# Nanobody variants against N-(5'-phosphoribosyl)anthranilate isomerase

The starting design was a nanobody of 115 residues that could not be placed with confidence on its target, N-(5'-phosphoribosyl)anthranilate isomerase from Staphylococcaceae, an enzyme of tryptophan biosynthesis. All structures and binding effects described here were computed, not measured.

Target sequence: MYIKCCGIQSKEALETCDMYHADAIGFIHYPKSRRHVTLTQLEELMATAISADSVAVLVNPTLSLIQDVLNTGIDVIQLHGDESVEYIKTIKQHINGIRLFKALPATEHIGQIIAAYKQCDIERFIIDTPSKQYGGTGQSFDWELLNQIHGDVDYLIAGGMTLNKIQTLNRKGYHNEGYDISSGIETDGQKDIQKIKTLLTTLKG

Starting nanobody: QLQLVESGGGLVQAGGSMRLSCAASRNVAVYTMGWHRQAPGKQRELVAKIGVLSIDYADSVKGRFTISRDNTKNTVYLQMNSLKVEDTAVYYCAAADEPGIFNYWGQGTQVTVSS

Folding the sequences together gives this model.
């Protein structure tokens, strides 16, 4: 099971996620996010050696920004904006060997959308709750929509993920590779070390 | 090539409503689609856009205009309510394949709001 802990902003949270065997650790570089880290902060965080995939979450990035982020030592770029299939092809043409995740909305058309994006060599999809106000509200989407996603697609379920919801989803038997968790490991909007330990010990232990 | 064809423009009284349509030759769900307008003697301006994950409006139309799409028909709509004389313009459907860069354009449809 692939577990991504996202919205990490501190060395303590980073080290906890890696020590307890998170598969990926996500950092958000988007000034409008309350979980935003600057490029300087990202450089400082990447000075810590980790075994997990380091994932930078960007929204509609330029090629220049992608390169700047990769220069900090980030392994994977997660595209969380409105990046088109054609723009992703341009990114891959200009930055050889780049590893990409793509966030997609859990809507009635998710199967059609995935089919279009599969043609541009996306490593993993992040299936997240669509929002009227753009961005995570901590709400879950209708999980029946996941029935549109074929078993050969590598995807993580996001959108208000908590330990209880993950255990419920595991019993439903979807073909997801794992989960992307942000608010479900927080207390009062801050990463909670004990919640991180509990979640990872339960799911990775 | 993505091809875009607007329809639904015309004459309308101030305070009225109108719906513009943009038929696309390809799957609109994976592009950022936009409506722009150009009033006589003015620069073309973005009115609304709808992306894979986001919807944005110009401040001058917030609360009055709604952009939407029907992916089964490859069609994008602009519902315009509470129309004002200053909304008079040629309205263009557009699509972006890079963030912030609209590369595909329709021929435009005239909207005239009379007082």
């Amino acid at each position: 099971m692939y577990i991504k802990c996202c919205g990490i902003q501190s060395k303590e949270a980073l080290e906890t996620c890696d020590m307890y065997h998170a598969d990926a650790i996500g950092f958000i570089h988007y000034p409008k996010s309350r979980r935003h880290v600057t490029l300087t902060q990202l450089e400082e965080l990447m000075a810590t050696a980790i075994s997990a995939d380091s994932v930078a979450v960007l929204v509609n990035p330029t090629l220049s920004l992608i390169q700047d982020v990769l220069n900090t030592g980030i392994d994977v770029i997660q595209l969380h904006g409105d990046e088109s299939v054609e723009y992703i092809k341009t990114i891959k043409q200009h930055i050889n060997g780049i590893r990409l995740f793509k966030a997609l909305p859990a809507t009635e058309h998710i199967g059609q959308i995935i089919a279009a994006y599969k043609q541009c060599d996306i490593e993993r999809f992040i299936i997240d709750t669509p929002s009227k106000q753009y961005g995570g509200t901590g709400q879950s989407f209708d999980w029946e929509l996941l029935n549109q996603i074929h078993g050969d697609v590598d995807y993580l379920i996001a959108g208000g993920m908590t330990l209880n919801k993950i255990q419920t989803l595991n019993r439903k038997g979807y073909h997801n590779e794992g989960y992307d968790i942000s608010s479900g490991i927080e207390t009062d909007g801050q990463k909670d070390i004990q919640k991180i330990k509990t979640l990872l010990t339960t799911l990775k232990g | 090539q993505l091809q875009l064809v607007e329809s639904g423009g015309g004459l309308v009284q101030a305070g009225g409503s109108m719906r513009l349509s943009c038929a696309a030759s390809r799957n609109v769900a994976v592009y950022t689609m936009g409506w722009h307008r150009q009033a006589p003697g003015k620069q073309r301006e973005l009115v609304a856009k709808i992306g894979v994950l986001s919807i944005d409006y110009a401040d001058s139309v917030k609360g009055r205009f709604t952009i939407s799409r029907d992916n089964t028909k490859n069609t994008v709509y602009l519902q315009m309510n509470s129309l004002k004389v200053e909304d008079t313009a040629v309205y263009y459907c557009a699509a972006a394949d890079e963030p912030g860069i609209f590369n595909y354009w329709g021929q435009g449809t005239q909207v005239t709001v009379s007082s």

Residues are numbered sequentially along each chain, not by an antibody scheme. In each round, mutations were made in the best design so far, called the parent, and the variant was compared with it.

## Round 1: Pro99 to Gln

The series opened with Pro99 to Gln, in the binder's CDR3, which made little difference to predicted binding. Glutamine replaced a rigid ring with a flexible, polar side chain, but neither version had a reliable pose from which to read contacts. The starting design remained the parent.

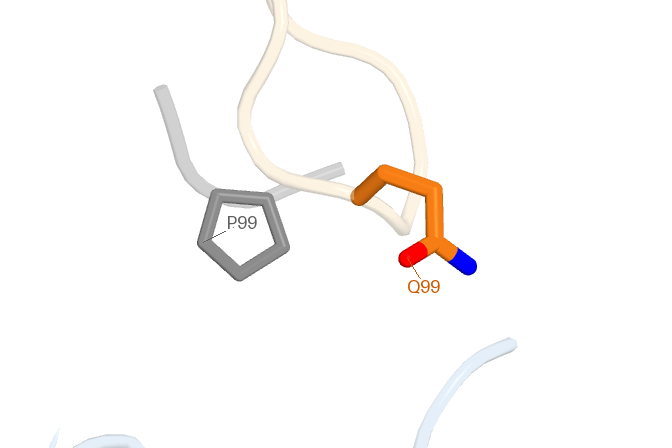
Pro99 to Gln, with the old binder laid onto the new pose, the old side chain gray and the new one orange; target residues, blue in the close-ups, are too distant to appear here. Throughout, dashed lines are the polar contacts of just the one model drawn; the description keeps to bonds found in a majority of the models.

## Round 2: Pro99 to Arg

Against the target, the Pro99 to Arg variant was predicted to perform on par with the parent. A long, positively charged side chain at the same CDR3 position left the binder's placement uncertain, and proline was kept.

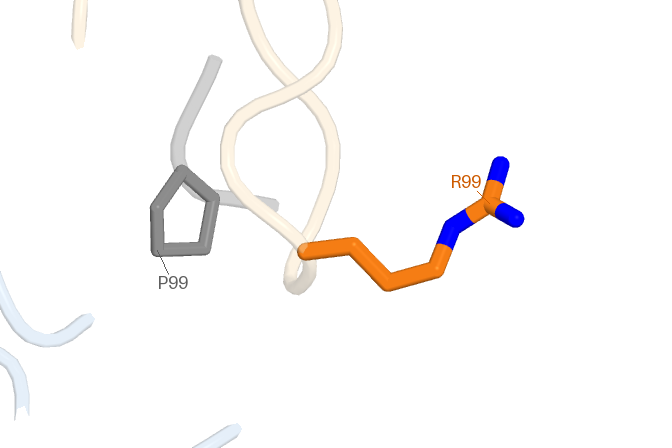
Pro99 to Arg, with the old binder overlaid on the new pose and no target residue near enough to draw.

## Round 3: Glu98 to Asn

Mutating Glu98 to Asn left computed binding about where it was. The change removed a negative charge from CDR3 without settling the nanobody on the target, and it was not carried forward.

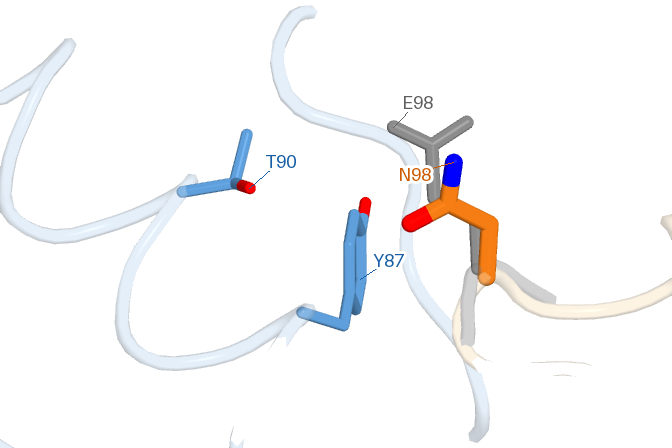
Glu98 to Asn, shown with target Tyr87 and Thr90.

## Round 4: Gly51 to Arg

Next came Gly51 to Arg, in CDR2, which hurt predicted binding. Arginine adds bulk and charge where glycine has no side chain, and it restricts the backbone. With neither design reliably placed, contacts could not explain the loss. Glycine stayed.

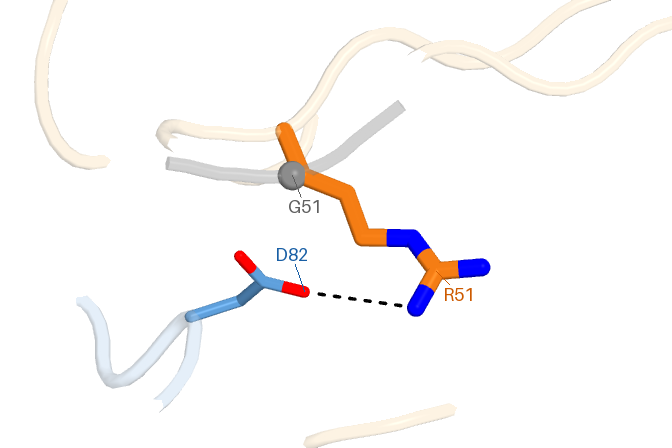
Gly51 to Arg, shown with target Asp82.

## Round 5: Val30 to Thr

The Val30 to Thr variant, altered in CDR1, was predicted to perform far better than the parent. The previously unplaced nanobody now took up a defined pose. Its Thr30 lay against target Ser84, Val85 and Tyr117 and formed a hydrogen bond to the backbone of Val85.

Valine and threonine have nearly the same branched shape, but threonine carries a hydroxyl in place of one methyl group. That hydroxyl probably satisfied a target backbone group that valine could only cover, while the remaining methyl preserved nonpolar contact. This variant became the parent.

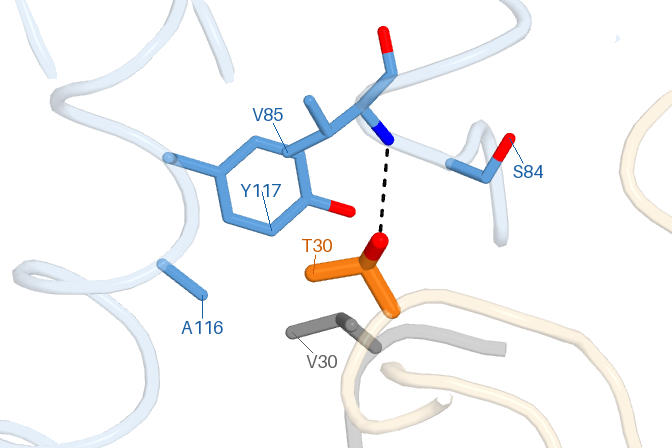
Val30 to Thr, shown with target Ser84, Val85, Ala116 and Tyr117.

## Round 6: Thr32 to Tyr and Glu98 to Lys

Introducing Thr32 to Tyr in CDR1 together with Glu98 to Lys in CDR3 lowered predicted binding sharply. In the parent, Thr32 had only grazed target Asp82, while Glu98 rested on target Tyr87. The double mutant no longer had a dependable pose.

A large aromatic ring may have crowded the interface, or the charge reversal may have unsettled CDR3, but the two effects could not be separated. Both mutations were dropped.

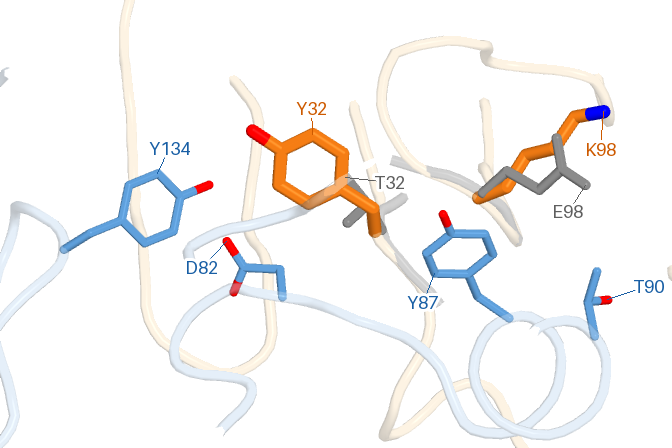
Thr32 to Tyr and Glu98 to Lys, shown with target Asp82, Tyr87, Thr90 and Tyr134.

## Round 7: Pro99 to Ala

This round brought Pro99 to Ala, which badly hurt modelled binding. The binder's proline had nestled against target Asn60 and Tyr87, whereas alanine made no consistent contact. The losses spread: binder Thr30 came away from target Ser84, binder Tyr31 left target Glu86, and the backbone of binder Asp97 lost its hydrogen bond to Ser84. A new hydrogen bond from binder Glu98 to target Thr90 did not compensate.

Proline probably supplied both a contact surface and a brace for CDR3. Its earlier replacements may have cost little because that parent had no settled interface to lose. Pro99 was retained.

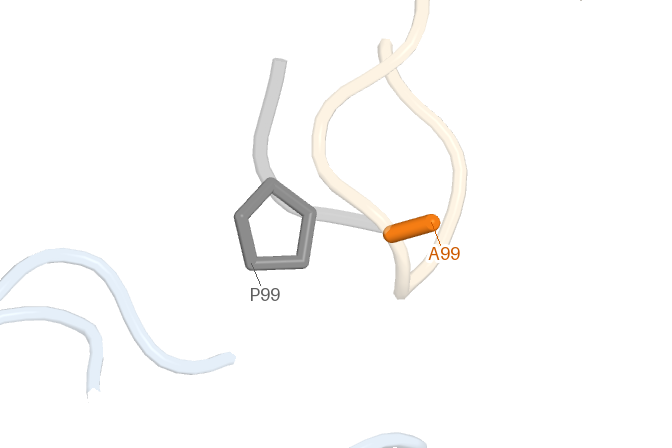
Pro99 to Ala, with the old binder superimposed on the new pose and no target residue within drawing range.

## Round 8: Val52 to Ala and Asp97 to Tyr

The variant combining Val52 to Ala in CDR2 with Asp97 to Tyr in CDR3 was computed to perform far worse than the parent. Val52 had touched target Tyr117 and made a backbone hydrogen bond to target Asp82. Asp97 had lain against target Glu86, with its own backbone bond to target Ser84. After the mutations, the binder could not be placed reliably.

Alanine may have been too short to reach the target's aromatic ring, and tyrosine too bulky for the CDR3 site, but neither was tested alone. The parent was unchanged.

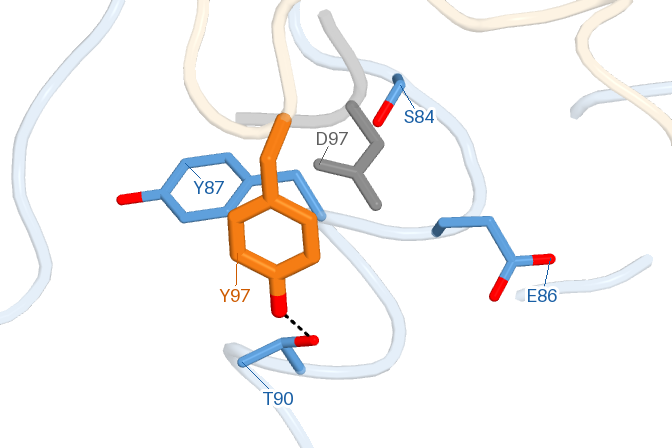
Asp97 to Tyr, shown with target Ser84, Glu86, Tyr87 and Thr90.

## Round 9: Ala29 to Ile and Tyr31 to Asn

Introducing Ala29 to Ile and Tyr31 to Asn, both in CDR1, raised predicted binding. Alanine had scarcely reached target Ile113, whereas isoleucine fitted against both Gln112 and Ile113 on that helix. At binder position 31, tyrosine's packing against target Glu86 gave way to asparagine's light touch on Ser84 and Glu86. Binder Asp97 also came close to the like charge of Glu86.

The larger nonpolar contact at position 29 offered a plausible reason for the gain, although the credit belonged to the pair. Both mutations were carried forward in the new parent.

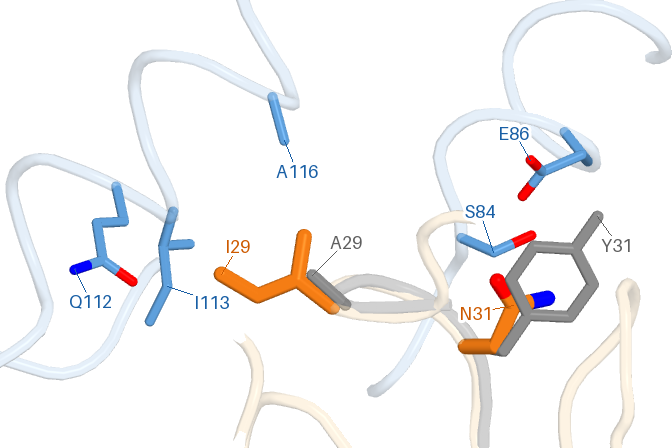
Ala29 to Ile and Tyr31 to Asn, shown with target Ser84, Glu86, Gln112, Ile113 and Ala116.

## Round 10: Thr30 to Gly and Glu98 to Gly

The next pair was Thr30 to Gly and Glu98 to Gly, and it greatly weakened predicted binding. Gly30 lacked threonine's hydrogen bond to target Val85 and only skimmed the surrounding surface, while Gly98 kept little of the contact with target Tyr87. Target Glu86 lost its salt bridge with binder Arg26 and its packing with binder Asp97.

Relief of the charge repulsion at Asp97 and a new contact between binder Leu53 and target Ala103 were not enough. The glycines probably removed useful surface and loosened both loops, in unknown shares. Neither was kept.

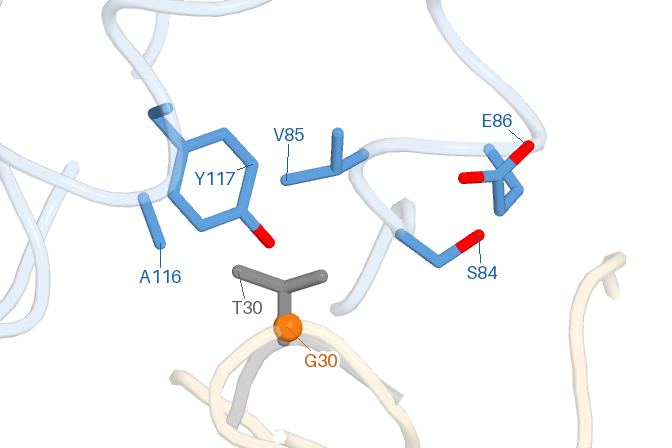
Thr30 to Gly, shown with target Ser84, Val85, Glu86, Ala116 and Tyr117.

## Round 11: Gly51 to Glu

Against the target, the Gly51 to Glu variant was expected to perform far worse than the parent. Glycine had just brushed target Asp82, but glutamate pressed against it, bringing two negative charges together. Binder Val52 lost its backbone hydrogen bond to Asp82 and its contact with target Tyr117. Binder Leu53 left target Gly81 and picked up target Pro130.

Repulsion may have contributed, but positively charged arginine had also been unfavorable here, which suggested a shortage of room. The mutation was discarded.

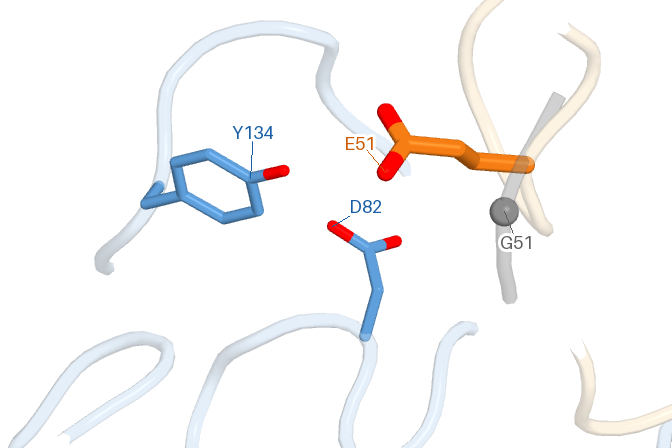
Gly51 to Glu, shown with target Asp82 and Tyr134.

## Round 12: Glu98 to Thr

Changing Glu98 to Thr left predicted binding essentially intact. Threonine leaned on target Tyr87 as glutamate had, so this CDR3 contact appeared to need neither a negative charge nor a long side chain. With no clear gain, the parent kept Glu98.

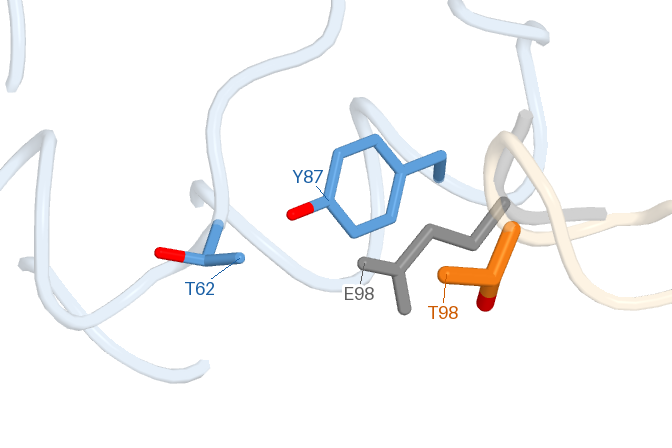
Glu98 to Thr, shown with target Thr62 and Tyr87.

## Round 13: Gly51 to Leu

Gly51 to Leu returned the series to CDR2, and it severely hurt computed binding. Leucine lay against target Asp82, which glycine had hardly touched. As with glutamate, binder Val52 lost its backbone bond to Asp82 and its contact with target Tyr117, and binder Leu53 parted from target Gly81.

Because a neutral side chain caused the same losses, size or backbone geometry was a likelier explanation than charge. Glycine, which was retained, seemed to let CDR2 approach closely enough for its backbone to bond to the target.

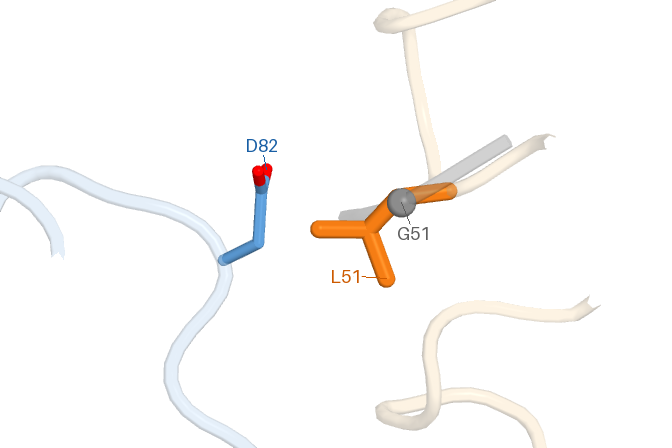
Gly51 to Leu, shown with target Asp82.

## Round 14: Val52 to Asp

The Val52 to Asp variant fell far below the parent in predicted binding. Valine had sat against the rings of target Pro105 and Tyr117. Aspartate kept the backbone hydrogen bond to target Asp82 but gave up both ring contacts and placed a like charge beside that residue. Binder Leu53 also lost contact with target Leu104, and binder Ser54 lost its backbone bond to Asp82.

A carboxylate was probably doubly unsuitable between a nonpolar patch and an acid. Valine stayed.

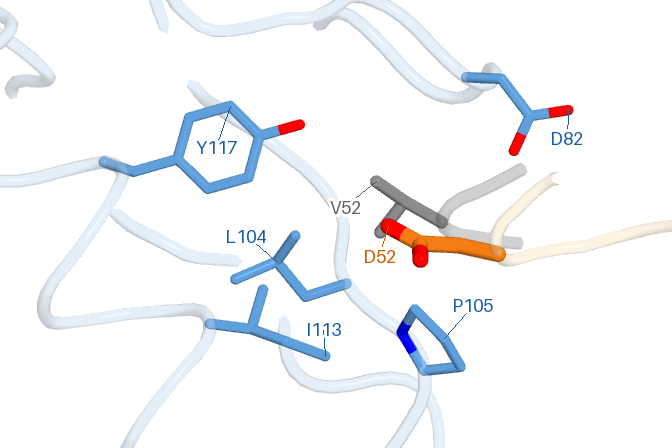
Val52 to Asp, shown with target Asp82, Leu104, Pro105, Ile113 and Tyr117.

## Round 15: Leu53 to Phe

Introducing Leu53 to Phe in CDR2 raised modelled binding. Leucine had contacted target His80, Gly81, Leu104 and Pro105, with a backbone hydrogen bond to Asp82. Phenylalanine preserved all of these and also reached target Ala103.

The broader, flatter ring apparently covered more of the surface where the target's loop met its strand, without displacing the binder's backbone. This variant became the parent.

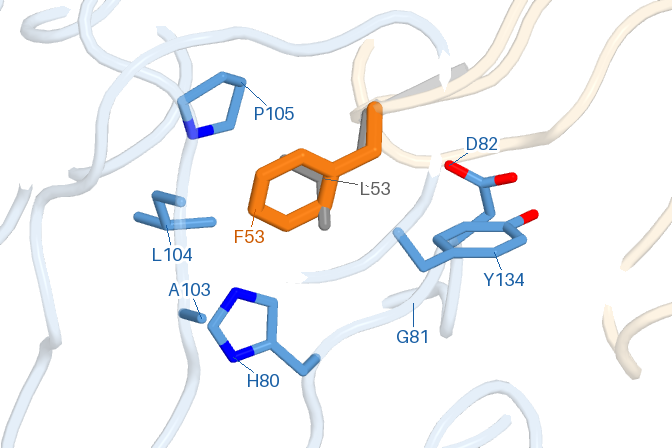
Leu53 to Phe, shown with target His80, Gly81, Asp82, Ala103, Leu104, Pro105 and Tyr134.

## Round 16: Asp97 to Glu

The mutation here was Asp97 to Glu, in CDR3, and it scarcely changed predicted binding. Both residues made a backbone hydrogen bond to target Ser84 and rested against target Glu86 despite sharing its charge. The extra methylene group seemed neither to disturb the bond nor to relieve the repulsion, and Asp97 was kept.

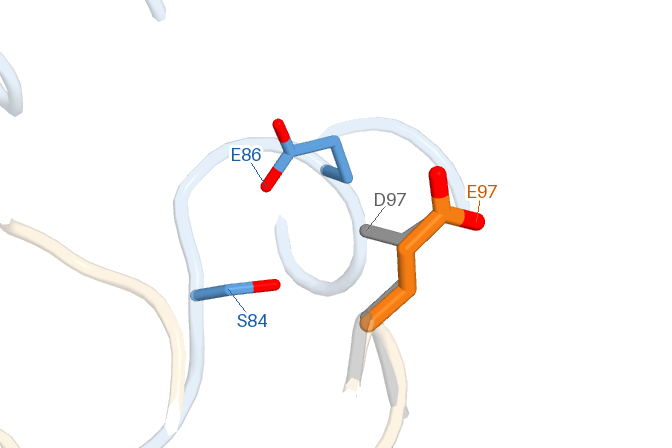
Asp97 to Glu, shown with target Ser84 and Glu86.

## The resulting design

The best design overall came from round 15 and carried Ala29 to Ile, Val30 to Thr, Tyr31 to Asn and Leu53 to Phe. It was predicted to bind far better than the start, with a confidently modelled interface.

Final nanobody: QLQLVESGGGLVQAGGSMRLSCAASRNVITNTMGWHRQAPGKQRELVAKIGVFSIDYADSVKGRFTISRDNTKNTVYLQMNSLKVEDTAVYYCAAADEPGIFNYWGQGTQVTVSS

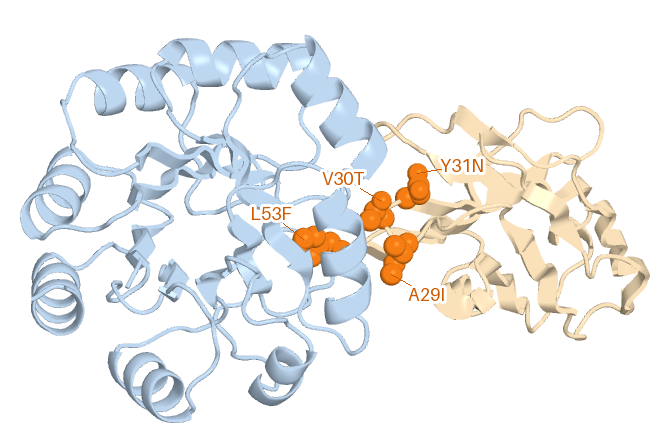
The whole final complex, with the target pale blue, the binder pale orange and the side chains that differ from the start as orange spheres.

## What this target wants from a binder

The predictions favored a binder that engaged the target from His80 to Tyr87 with all three CDRs. In CDR1, they favored threonine at position 30, compact and able to hydrogen-bond to the backbone of target Val85. Nonpolar Ile29 against the helix at target Ile113 was favored together with Asn31, and binder Arg26 supplied a salt bridge to target Glu86.

In CDR2, the preferred arrangement offered target Asp82 hydrogen bonds from the backbones of binder residues 52 to 54 and from the Ser54 side chain. It combined glycine at 51, a nonpolar valine at 52 against target Pro105 and Tyr117, and an aromatic ring at 53. In CDR3, the predictions favored proline at 99 against target Asn60, Glu83 and Tyr87, while accepting either acid at 97 and glutamate or threonine at 98.

The predictions argued against adding bulk at binder position 51, placing an acid at 52, or trimming Pro99 to alanine once the interface had formed. They also disfavored Tyr32 with Lys98, Ala52 with Tyr97, and glycines at both 30 and 98, although those warnings applied only to the pairs.